# Reworking a minibinder against a DUF2267 domain

The target is a bacterial DUF2267 domain-containing protein, and the binder is a 73-residue minibinder. Each round below tries one replacement, or a few together, on the running best. Structures and outcomes alike are computed from predicted interfaces, and none has been measured, so whether any of these designs really binds is unknown.

Target sequence: MTTTGLDIFDATLQKTVPWVNELGEELGWEDKHQVLQGLRATLHALLDRFTVEEAAHLEAQLPILLGGFYYENWRPAARPTKDRTKEEFLNHIRHYFSNINADIDAESLVRAVFKIMA

Starting design: MSKKEKIKEKLKEKYSDEEVEEIMKLLEEKYKKYKGDSRKSIALFILQKLISDFDIDFVKDIGLEEFIEKLIK

Computed backbone of the complex, before any changes:
């Protein structure tokens, strides 16, 4: 790992890289950019379901770098959504990926993200 | 209705009253144990939110039972 000489940058990289590596191993995905996009999509889908207070409580526990990705394009006035089905939740992730990648198995992705955190 | 009560009602869709009380005790115990452990407390927070918001079959499909087992170790 490349050190930046700034402890806070080095620390958030050191905390974030294992999430990406572990998720990639769980999914069997070789492209780390795609793995990172999967992690971002999952965090965005969760964020859509949170109140502002819940979003802040979760973000405070994330590595700083992931917190930045988590809040990317967040529109709190439109949150939380009222979607209550698995398919509605997964369609958010599929939509996120349809803009940047081919079709993916969103259910397997969510399971893998949750598994690496447990 | 509180988040705790929402979670219990969702679990009752699949589990007996006795099983639900056991699961609730495990969730509360692990929440206290993992307070301050970044990944595990994130996982527990997300799990509780998903139980309260979604169909219990989805929560089971993402490993609710497996997740609890891993947290117990």
């Amino acid at each position: 790992m490349t050190t930046t000489g700034l402890d806070i940058f080095d620390a958030t990289l050191q905390k974030t890289v294992p999430w990406v590596n572990e998720l990639g191993e769980e999914l069997g995905w070789e492209d780390k950019h795609q793995v990172l996009q999967g992690l971002r999509a999952t965090l965005h889908a969760l964020l859509d379901r949170f109140t502002v207070e819940e979003a802040a409580h979760l973000e405070a526990q994330l590595p700083i770098l992931l917190g930045g990705f988590y809040y990317e394009n967040w529109r709190p006035a439109a949150r939380p959504t009222k979607d209550r089905t698995k398919e509605e939740f997964l369609n958010h992730i599929r939509h996120y990926f349809s803009n940047i990648n081919a079709d993916i198995d969103a259910e397997s992705l969510v399971r893998a993200v949750f598994k690496i955190m447990a | 209705m509180s988040k705790k009560e929402k979670i219990k009602e969702k679990l009752k869709e699949k589990y007996s009253d006795e099983e639900v009380e056991e699961i609730m005790k495990l969730l509360e115990e692990k929440y206290k144990k993992y307070k301050g452990d970044s990944r595990k407390s994130i996982a527990l927070f997300i799990l509780q939110k998903l139980i309260s918001d979604f169909d219990i079959d989805f929560v089971k499909d993402i490993g609710l039972e497996e997740f609890i087992e891993k947290l117990i170790k």

The starting binder lays its third helix across the target. There, binder Ile42, Phe45 and Ile46 meet a greasy surface that includes target Leu46, Leu58, Phe114 and Met117. Charged residues work around it: binder Arg39 pairs with target Glu22, Lys3 and Lys49 with Glu54, and Asp53 with Arg49. Further along, Phe54 sits in a loop against target Arg49, Arg84, Thr85 and Phe89, and the fourth helix adds Phe58, Asp61 and Ile62.

## Round 1: R39W

Binder Arg39, on helix 3, packs on target Trp19 and Met117, forms a salt bridge with Glu22, and uses its side chain to hydrogen-bond the backbone of Ile116. The replacement is tryptophan, large and aromatic but uncharged.

Against the running best, the R39W variant is predicted to lose on affinity. The model offers no reliable placement for Trp39. A likely reason is that tryptophan cannot replace the charge pairing with Glu22. Arg39 stays.

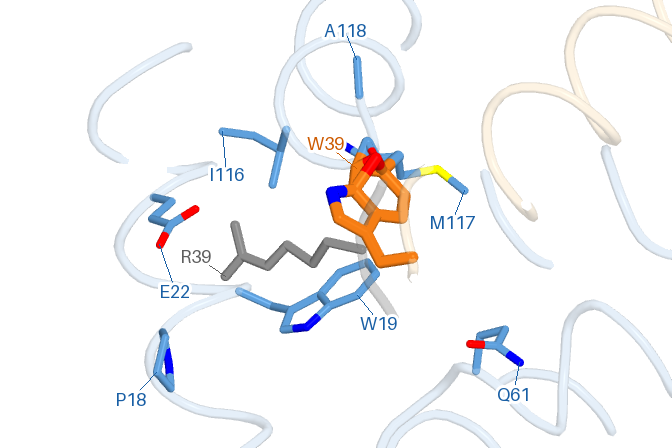
R39W in close-up, with the old side chain gray, the new one orange and target residues, including Trp19, Glu22 and Met117, blue. Throughout, dashed lines are the polar contacts of just the one model drawn; only those that persist from model to model count as bonds in the text.

## Round 2: R39H + F54W

This round replaces the same arginine with histidine, and also exchanges Phe54, the loop residue against target Arg49, Arg84, Thr85 and Phe89, for the bulkier tryptophan.

When R39H + F54W is applied, predicted contact with the target should weaken. Neither new side chain can be placed with confidence. Histidine is shorter than arginine and often uncharged, which may cost the Glu22 pairing, but the two replacements are not separated. The running best is unchanged.

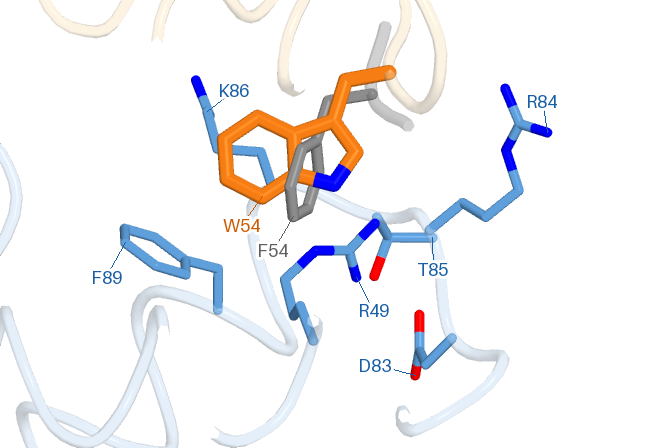
F54W in close-up, beside target Arg49, Arg84, Thr85 and Phe89.

## Round 3: K40D

Binder Lys40 is on helix 3 at the interface's edge, only grazing target Met117 and Ala118. Aspartate is shorter and reverses the charge.

Adding K40D to the binder should make binding weaker, according to the prediction. The placement of Asp40 is uncertain, and contacts as slight as the original ones do not explain the result. Lys40 remains.

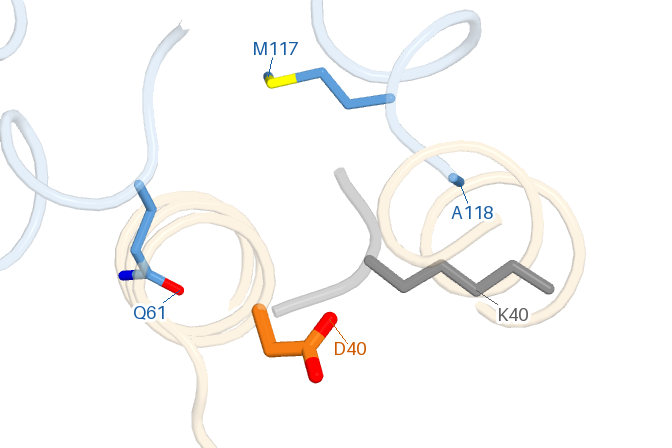
K40D laid onto the earlier design's pose, near target Gln61, Met117 and Ala118.

## Round 4: S41P + D53Y + I62V

Three binder residues change. Ser41, on helix 3, hydrogen-bonds target Gln61. Asp53, at the far end of that helix, forms a salt bridge with Arg49. Ile62, on helix 4, packs on Val110. They become proline, tyrosine and the slightly smaller valine.

In the model, S41P + D53Y + I62V is expected to weaken binding. None of the three new side chains has a dependable position. Proline tends to disrupt a helix, which may contribute, though the round cannot assign blame. All three originals stay.

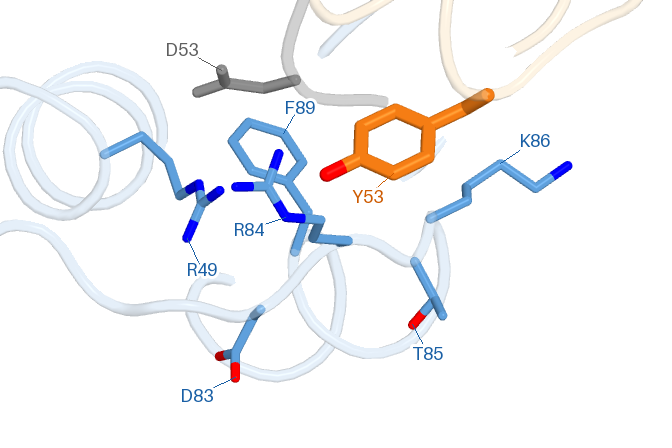
D53Y laid onto the earlier design's pose, near target Arg49, Arg84 and Phe89.

## Round 5: D53A + F54L

Asp53, the salt-bridge partner of target Arg49, becomes alanine. Its neighbor Phe54, packed on Arg49, Arg84, Thr85 and Phe89, becomes leucine, still greasy but without a ring.

The comment attached to D53A + F54L: it seems to hurt predicted binding. Neither residue's new contacts can be read reliably. Alanine has no charge to offer Arg49, a plausible part of the loss, but the leucine could matter as well. Neither is kept.

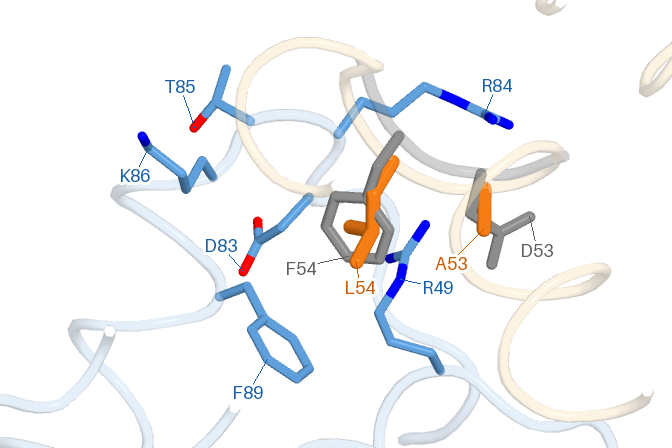
D53A and F54L laid onto the earlier design's pose, near target Arg49, Arg84, Thr85 and Phe89.

## Round 6: G36D + A43M + L44V

Binder Ala43, on helix 3, packs on target Met117 and becomes the longer methionine. Gly36, in the loop before the helix, and Leu44, on the helix, have no steady target contact. They become aspartate and valine.

Think of G36D + A43M + L44V as a neutral edit for predicted binding. Met43 reaches Phe114 and Ala118 as well as Met117, while positions 36 and 44 still touch nothing steadily. The extra reach may add little, or another change may offset it. The running best keeps its original residues.

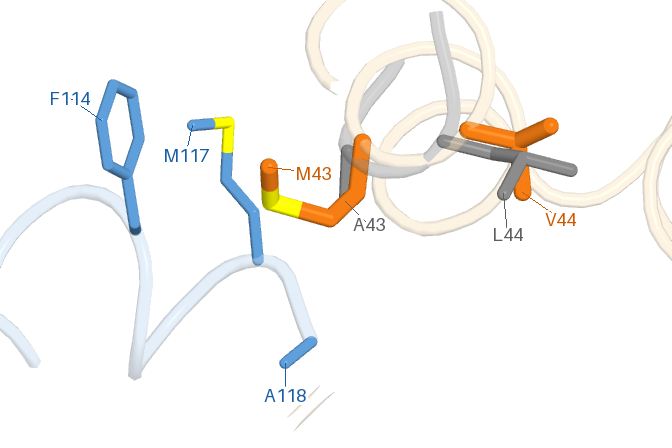
A43M and L44V in close-up, with target Phe114, Met117 and Ala118.

## Round 7: A43V + F67K

Ala43 is replaced again, this time by valine, a modest gain in bulk. Phe67, on helix 5 and without steady target contact, becomes lysine.

Against the running best, the A43V + F67K variant loses on predicted affinity. Neither new side chain is placed reliably, so the contacts do not say which replacement is responsible. Both are dropped.

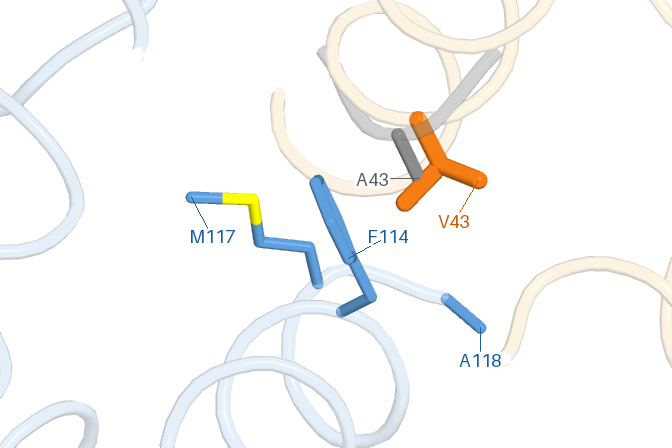
A43V in close-up, with target Phe114, Met117 and Ala118.

## Round 8: I46F + D61S + I62L

Binder Ile46, on helix 3, packs on target Leu46, Phe114 and Met117, and becomes phenylalanine. On helix 4, Asp61 pairs with Lys86 but sits close to like-charged Glu107, and its backbone hydrogen-bonds Arg111. It becomes serine. Ile62, packed on Val110, becomes leucine.

When I46F + D61S + I62L is applied, predicted contact with the target should strengthen. Phe46 now also touches Leu43, Leu47 and Phe50, Ser61 keeps the backbone bond, and Leu62 still packs on Val110. The larger aromatic side chain probably fills more of the greasy surface, but the three changes were not tested apart. All three carry forward.

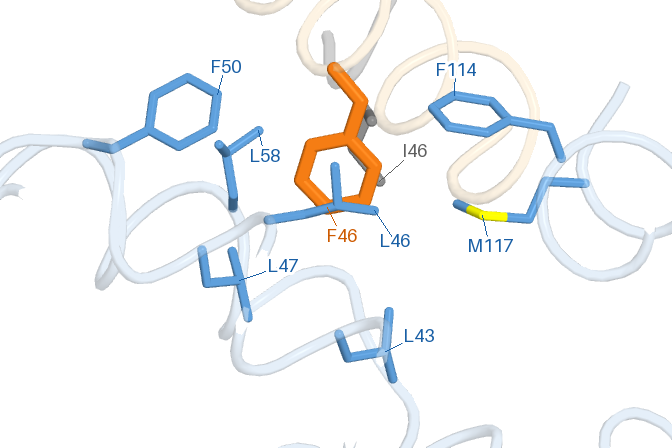
I46F in close-up, among target Leu43, Leu46, Leu47, Phe50, Phe114 and Met117.

## Round 9: R39F + F46Y + F54I

Arg39 becomes phenylalanine. The new Phe46, surrounded by greasy target residues, becomes tyrosine, which adds a hydroxyl. Phe54, now also touching target Asp83, becomes isoleucine.

Adding R39F + F46Y + F54I to the binder should make binding far weaker, by the model's estimate. All three placements are unreliable. Losing arginine's charge near Glu22 may be one cause, but the round does not isolate it. The running best stands.

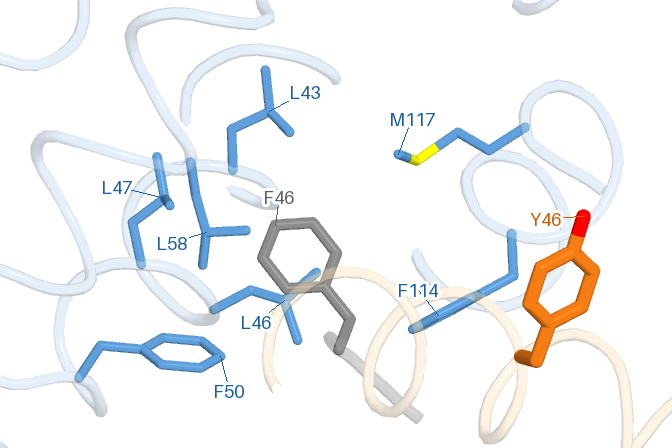
F46Y laid onto the earlier design's pose, among target Leu43, Leu46, Leu47, Phe114 and Met117.

## Round 10: R39N + L64K

Arg39 is exchanged for asparagine, which is polar but short and uncharged. Leu64, on helix 5 and packed on target Phe114, becomes lysine.

R39N + L64K is expected to weaken binding by a wide margin in the model. Neither side chain settles into a trustworthy position. Asparagine cannot form arginine's salt bridge, and lysine puts a charge beside an aromatic residue; either could contribute. Arg39 and Leu64 stay.

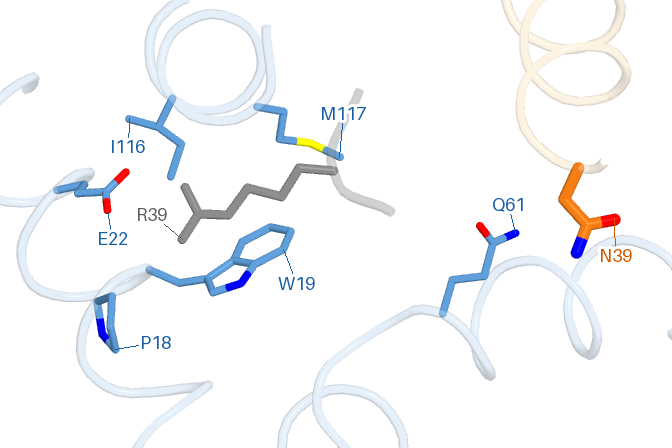
R39N laid onto the earlier design's pose, near target Trp19, Glu22, Ile116 and Met117.

## Round 11: S38N + F45R

Both residues are on helix 3. Ser38 packs on target Gln61 and becomes asparagine. Phe45 packs on Leu58 and becomes arginine, exchanging an aromatic ring for a long, positively charged chain.

The comment attached to S38N + F45R: it seems to help predicted binding. Arg45 keeps Leu58 and forms a salt bridge with Glu54, though Lys3 loses its own bridge there. Asn38 touches Gln61 only lightly. The opposite charges at Arg45 and Glu54 suggest a reason, but the pair was not split. Both carry forward.

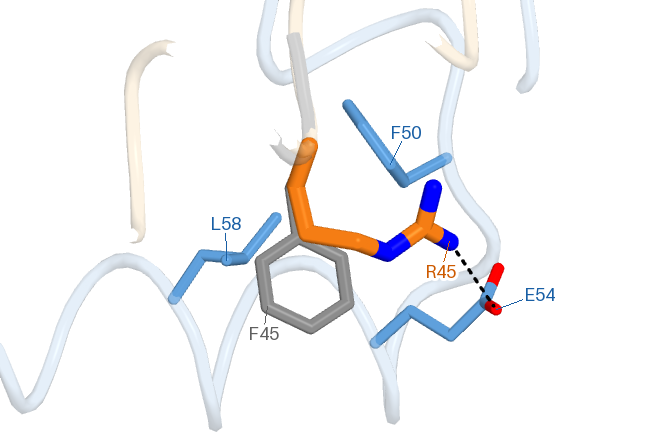
F45R in close-up, with target Phe50, Glu54 and Leu58.

## Round 12: I56A

Ile56 is on helix 4, with no steady contact to the target. Alanine removes most of its side chain.

Think of I56A as a neutral edit for predicted binding. Ala56 is also without target contact, which fits the result, although Lys3 regains its salt bridge with Glu54. Ile56 is retained.

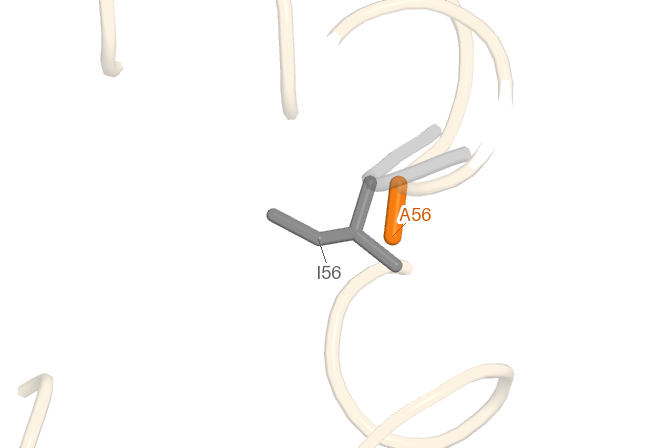
I56A in close-up, with no target residue close enough to be drawn.

## Round 13: I42N

Binder Ile42, on helix 3, packs on target Gln61, Leu62 and Met117. Asparagine is of similar size, but polar.

Against the running best, the I42N variant loses heavily on predicted affinity. The model cannot place Asn42 with confidence. The likely problem is polarity where a greasy side chain had met Leu62 and Met117. Ile42 stays.

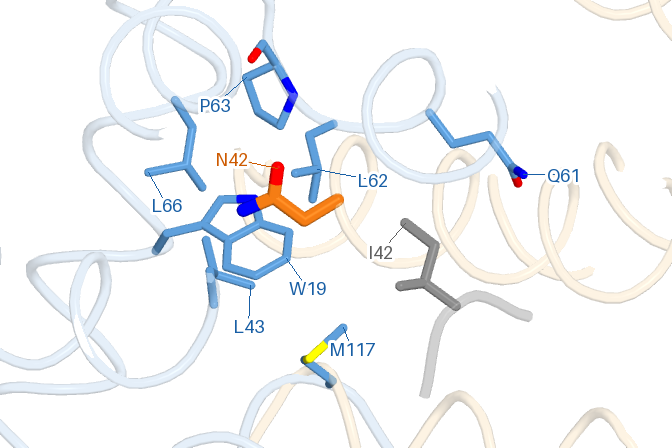
I42N laid onto the earlier design's pose, near target Trp19, Gln61, Leu62 and Met117.

## Round 14: F46L + K49L

Phe46 becomes leucine, still greasy but smaller. One turn along helix 3, Lys49, packed on target Arg49 and Phe50, also becomes leucine.

When F46L + K49L is applied, predicted contact with the target should weaken. Leu46 keeps Leu46, Phe50 and Phe114 of the target but loses Leu43, Leu47 and Met117; binder Leu49 keeps only Phe50. The smaller side chain at position 46 probably covers less surface, though the second change may share the cost. Phe46 and Lys49 remain.

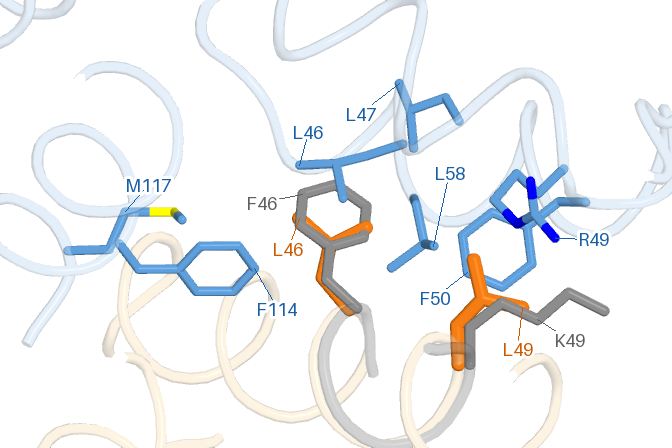
F46L and K49L in close-up, with target Leu46, Leu47, Arg49, Phe50, Phe114 and Met117.

## Round 15: R39W + R45I + L64F

Tryptophan returns at position 39. Arg45, which pairs with target Glu54 and packs on Leu58, becomes isoleucine. Leu64, packed on Arg111 and Phe114, becomes phenylalanine.

Adding R39W + R45I + L64F to the binder should make binding much weaker, as computed. None of the new side chains is placed reliably. Two positive charges facing target glutamates disappear, a plausible reason, though Phe64 may contribute. The running best is unchanged.

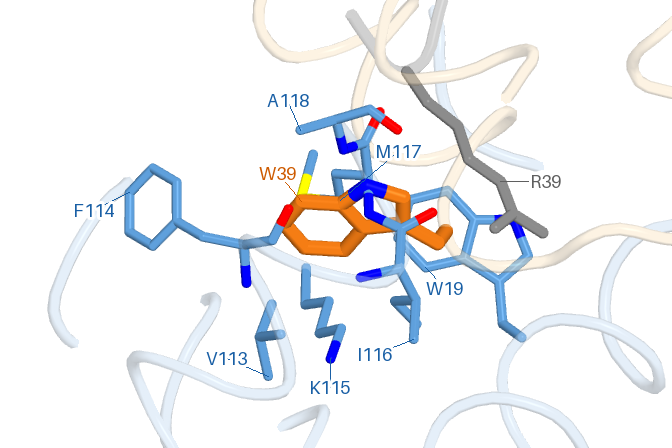
R39W laid onto the earlier design's pose, near target Trp19, Phe114, Ile116 and Met117.

## Round 16: A43Y

Ala43 now packs on target Phe114 and Met117. Tyrosine brings a large aromatic ring with a hydroxyl at its tip.

A43Y is expected to improve binding greatly, on the model's evidence. Tyr43 keeps both contacts and adds Ala118. The binder's pose also shifts: Lys3 regains its bridge to Glu54 and Lys40 hydrogen-bonds the backbone of Ala118, while some contacts from Leu50, Phe54 and Ser61 disappear. The larger aromatic surface is a likely reason. Tyr43 carries forward.

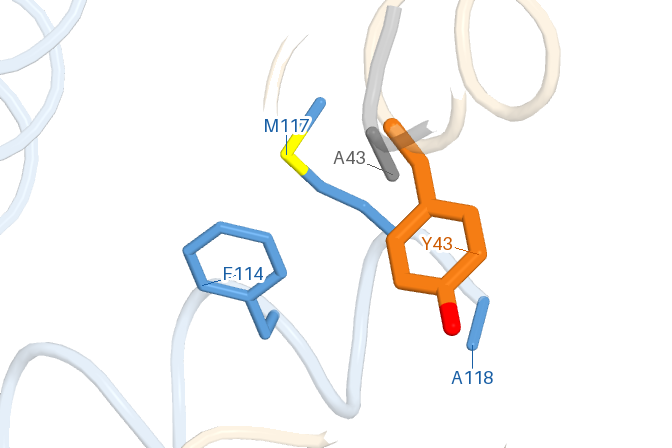
A43Y in close-up, with target Phe114, Met117 and Ala118.

## Round 17: Y43L

Tyr43, packed on target Phe114, Met117 and Ala118, becomes leucine, which is greasy but smaller and has no ring.

The comment attached to Y43L: it seems to hurt predicted binding badly. Leu43 touches the same three residues, so the list of partners alone does not explain the drop. The lost aromatic ring may matter; elsewhere, Arg45 also loses its salt bridge with Glu54. Tyr43 stays.

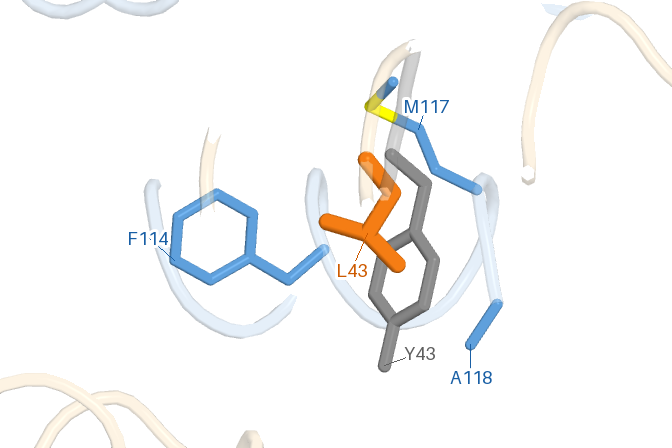
Y43L in close-up, with target Phe114, Met117 and Ala118.

## Round 18: K70L

Lys70 is on helix 5, near the binder's end, with no steady target contact. Leucine removes its charge.

Think of K70L as a large downgrade to predicted binding. Leu70 touches nothing steadily either. Ser52 loses a backbone hydrogen bond to Arg84 and Phe58 loses Glu107, but these distant changes do not clearly explain so large a drop. Lys70 remains.

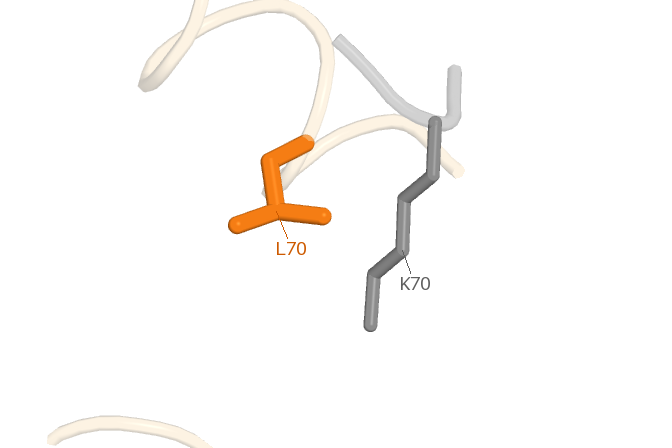
K70L in close-up, with no target residue close enough to be drawn.

## Round 19: N38Y + S61Y

Asn38, packed on target Gln61, becomes tyrosine. So does Ser61 on helix 4, which hydrogen-bonds Glu107 and, through its backbone, Arg111.

Against the running best, the N38Y + S61Y variant loses heavily on predicted affinity. Tyr38 gains a hydrogen bond to Trp19 and packs on Trp19, Leu62 and Pro63. Tyr61 packs on Glu107 and Arg111 but loses the hydrogen bond to Glu107. Ile42 also loses Met117. The new contacts look favorable, so they do not explain the outcome. Both tyrosines are dropped.

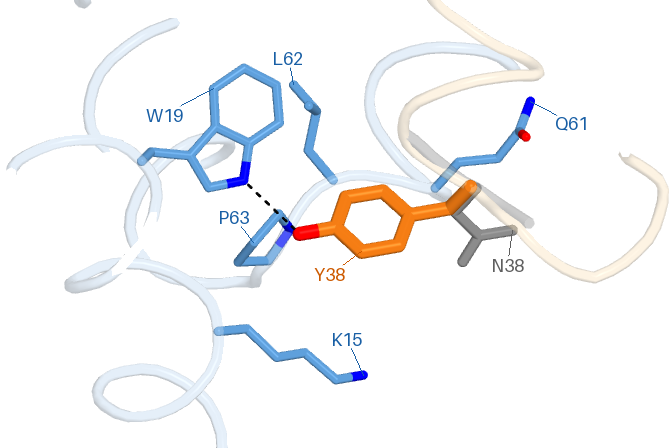
N38Y in close-up, with target Trp19, Gln61, Leu62 and Pro63.

## The overall best

The best design is the one reached with A43Y. It differs from the start by S38N, A43Y, F45R, I46F, D61S and I62L, and is predicted to bind far better.

Final design: MSKKEKIKEKLKEKYSDEEVEEIMKLLEEKYKKYKGDNRKSIYLRFLQKLISDFDIDFVKSLGLEEFIEKLIK

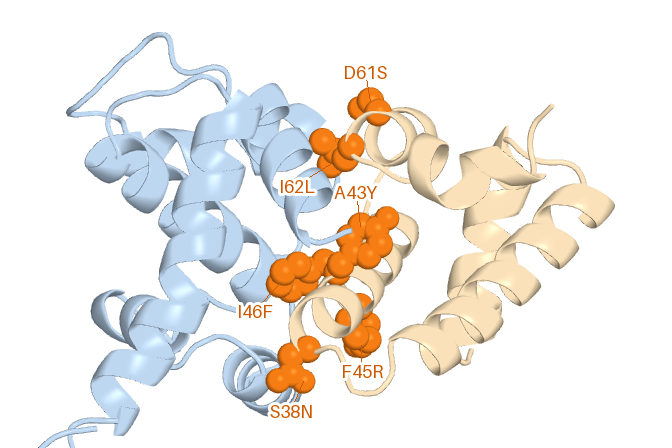
The whole final complex, with the target pale blue, the binder pale orange and the side chains that differ from the start as orange spheres.

## What this target wants from a binder

The predictions favor a helix whose greasy face covers the target surface around Leu46, Phe114 and Met117. Position 43 gives the clearest lesson: tyrosine is strongly preferred to both alanine and leucine in single replacements. Position 42 needs a greasy side chain, since asparagine alone costs a great deal. Position 46 appears to suit phenylalanine; tyrosine and leucine both came in losing combinations, so that preference is less certain.

Around this patch, the predictions favor positive charge facing the target's glutamates. Arg39 is the firmest case, because tryptophan alone is worse and every combination that removes the arginine also loses. Arg45 opposite Glu54 looks useful, but was never tested by itself. Keeping Asp53 opposite Arg49 and Phe54 in its loop is prudent, though their replacements always came with others.

On helix 4, small Ser61 and greasy Leu62 belong to a winning combination, without individual proof. What to avoid is a polar residue at 42, a lost charge at 39, or a smaller side chain at 43. Distance from the target is no guarantee of freedom either: I56A is neutral, yet K70L is predicted to be costly for reasons the contacts leave open.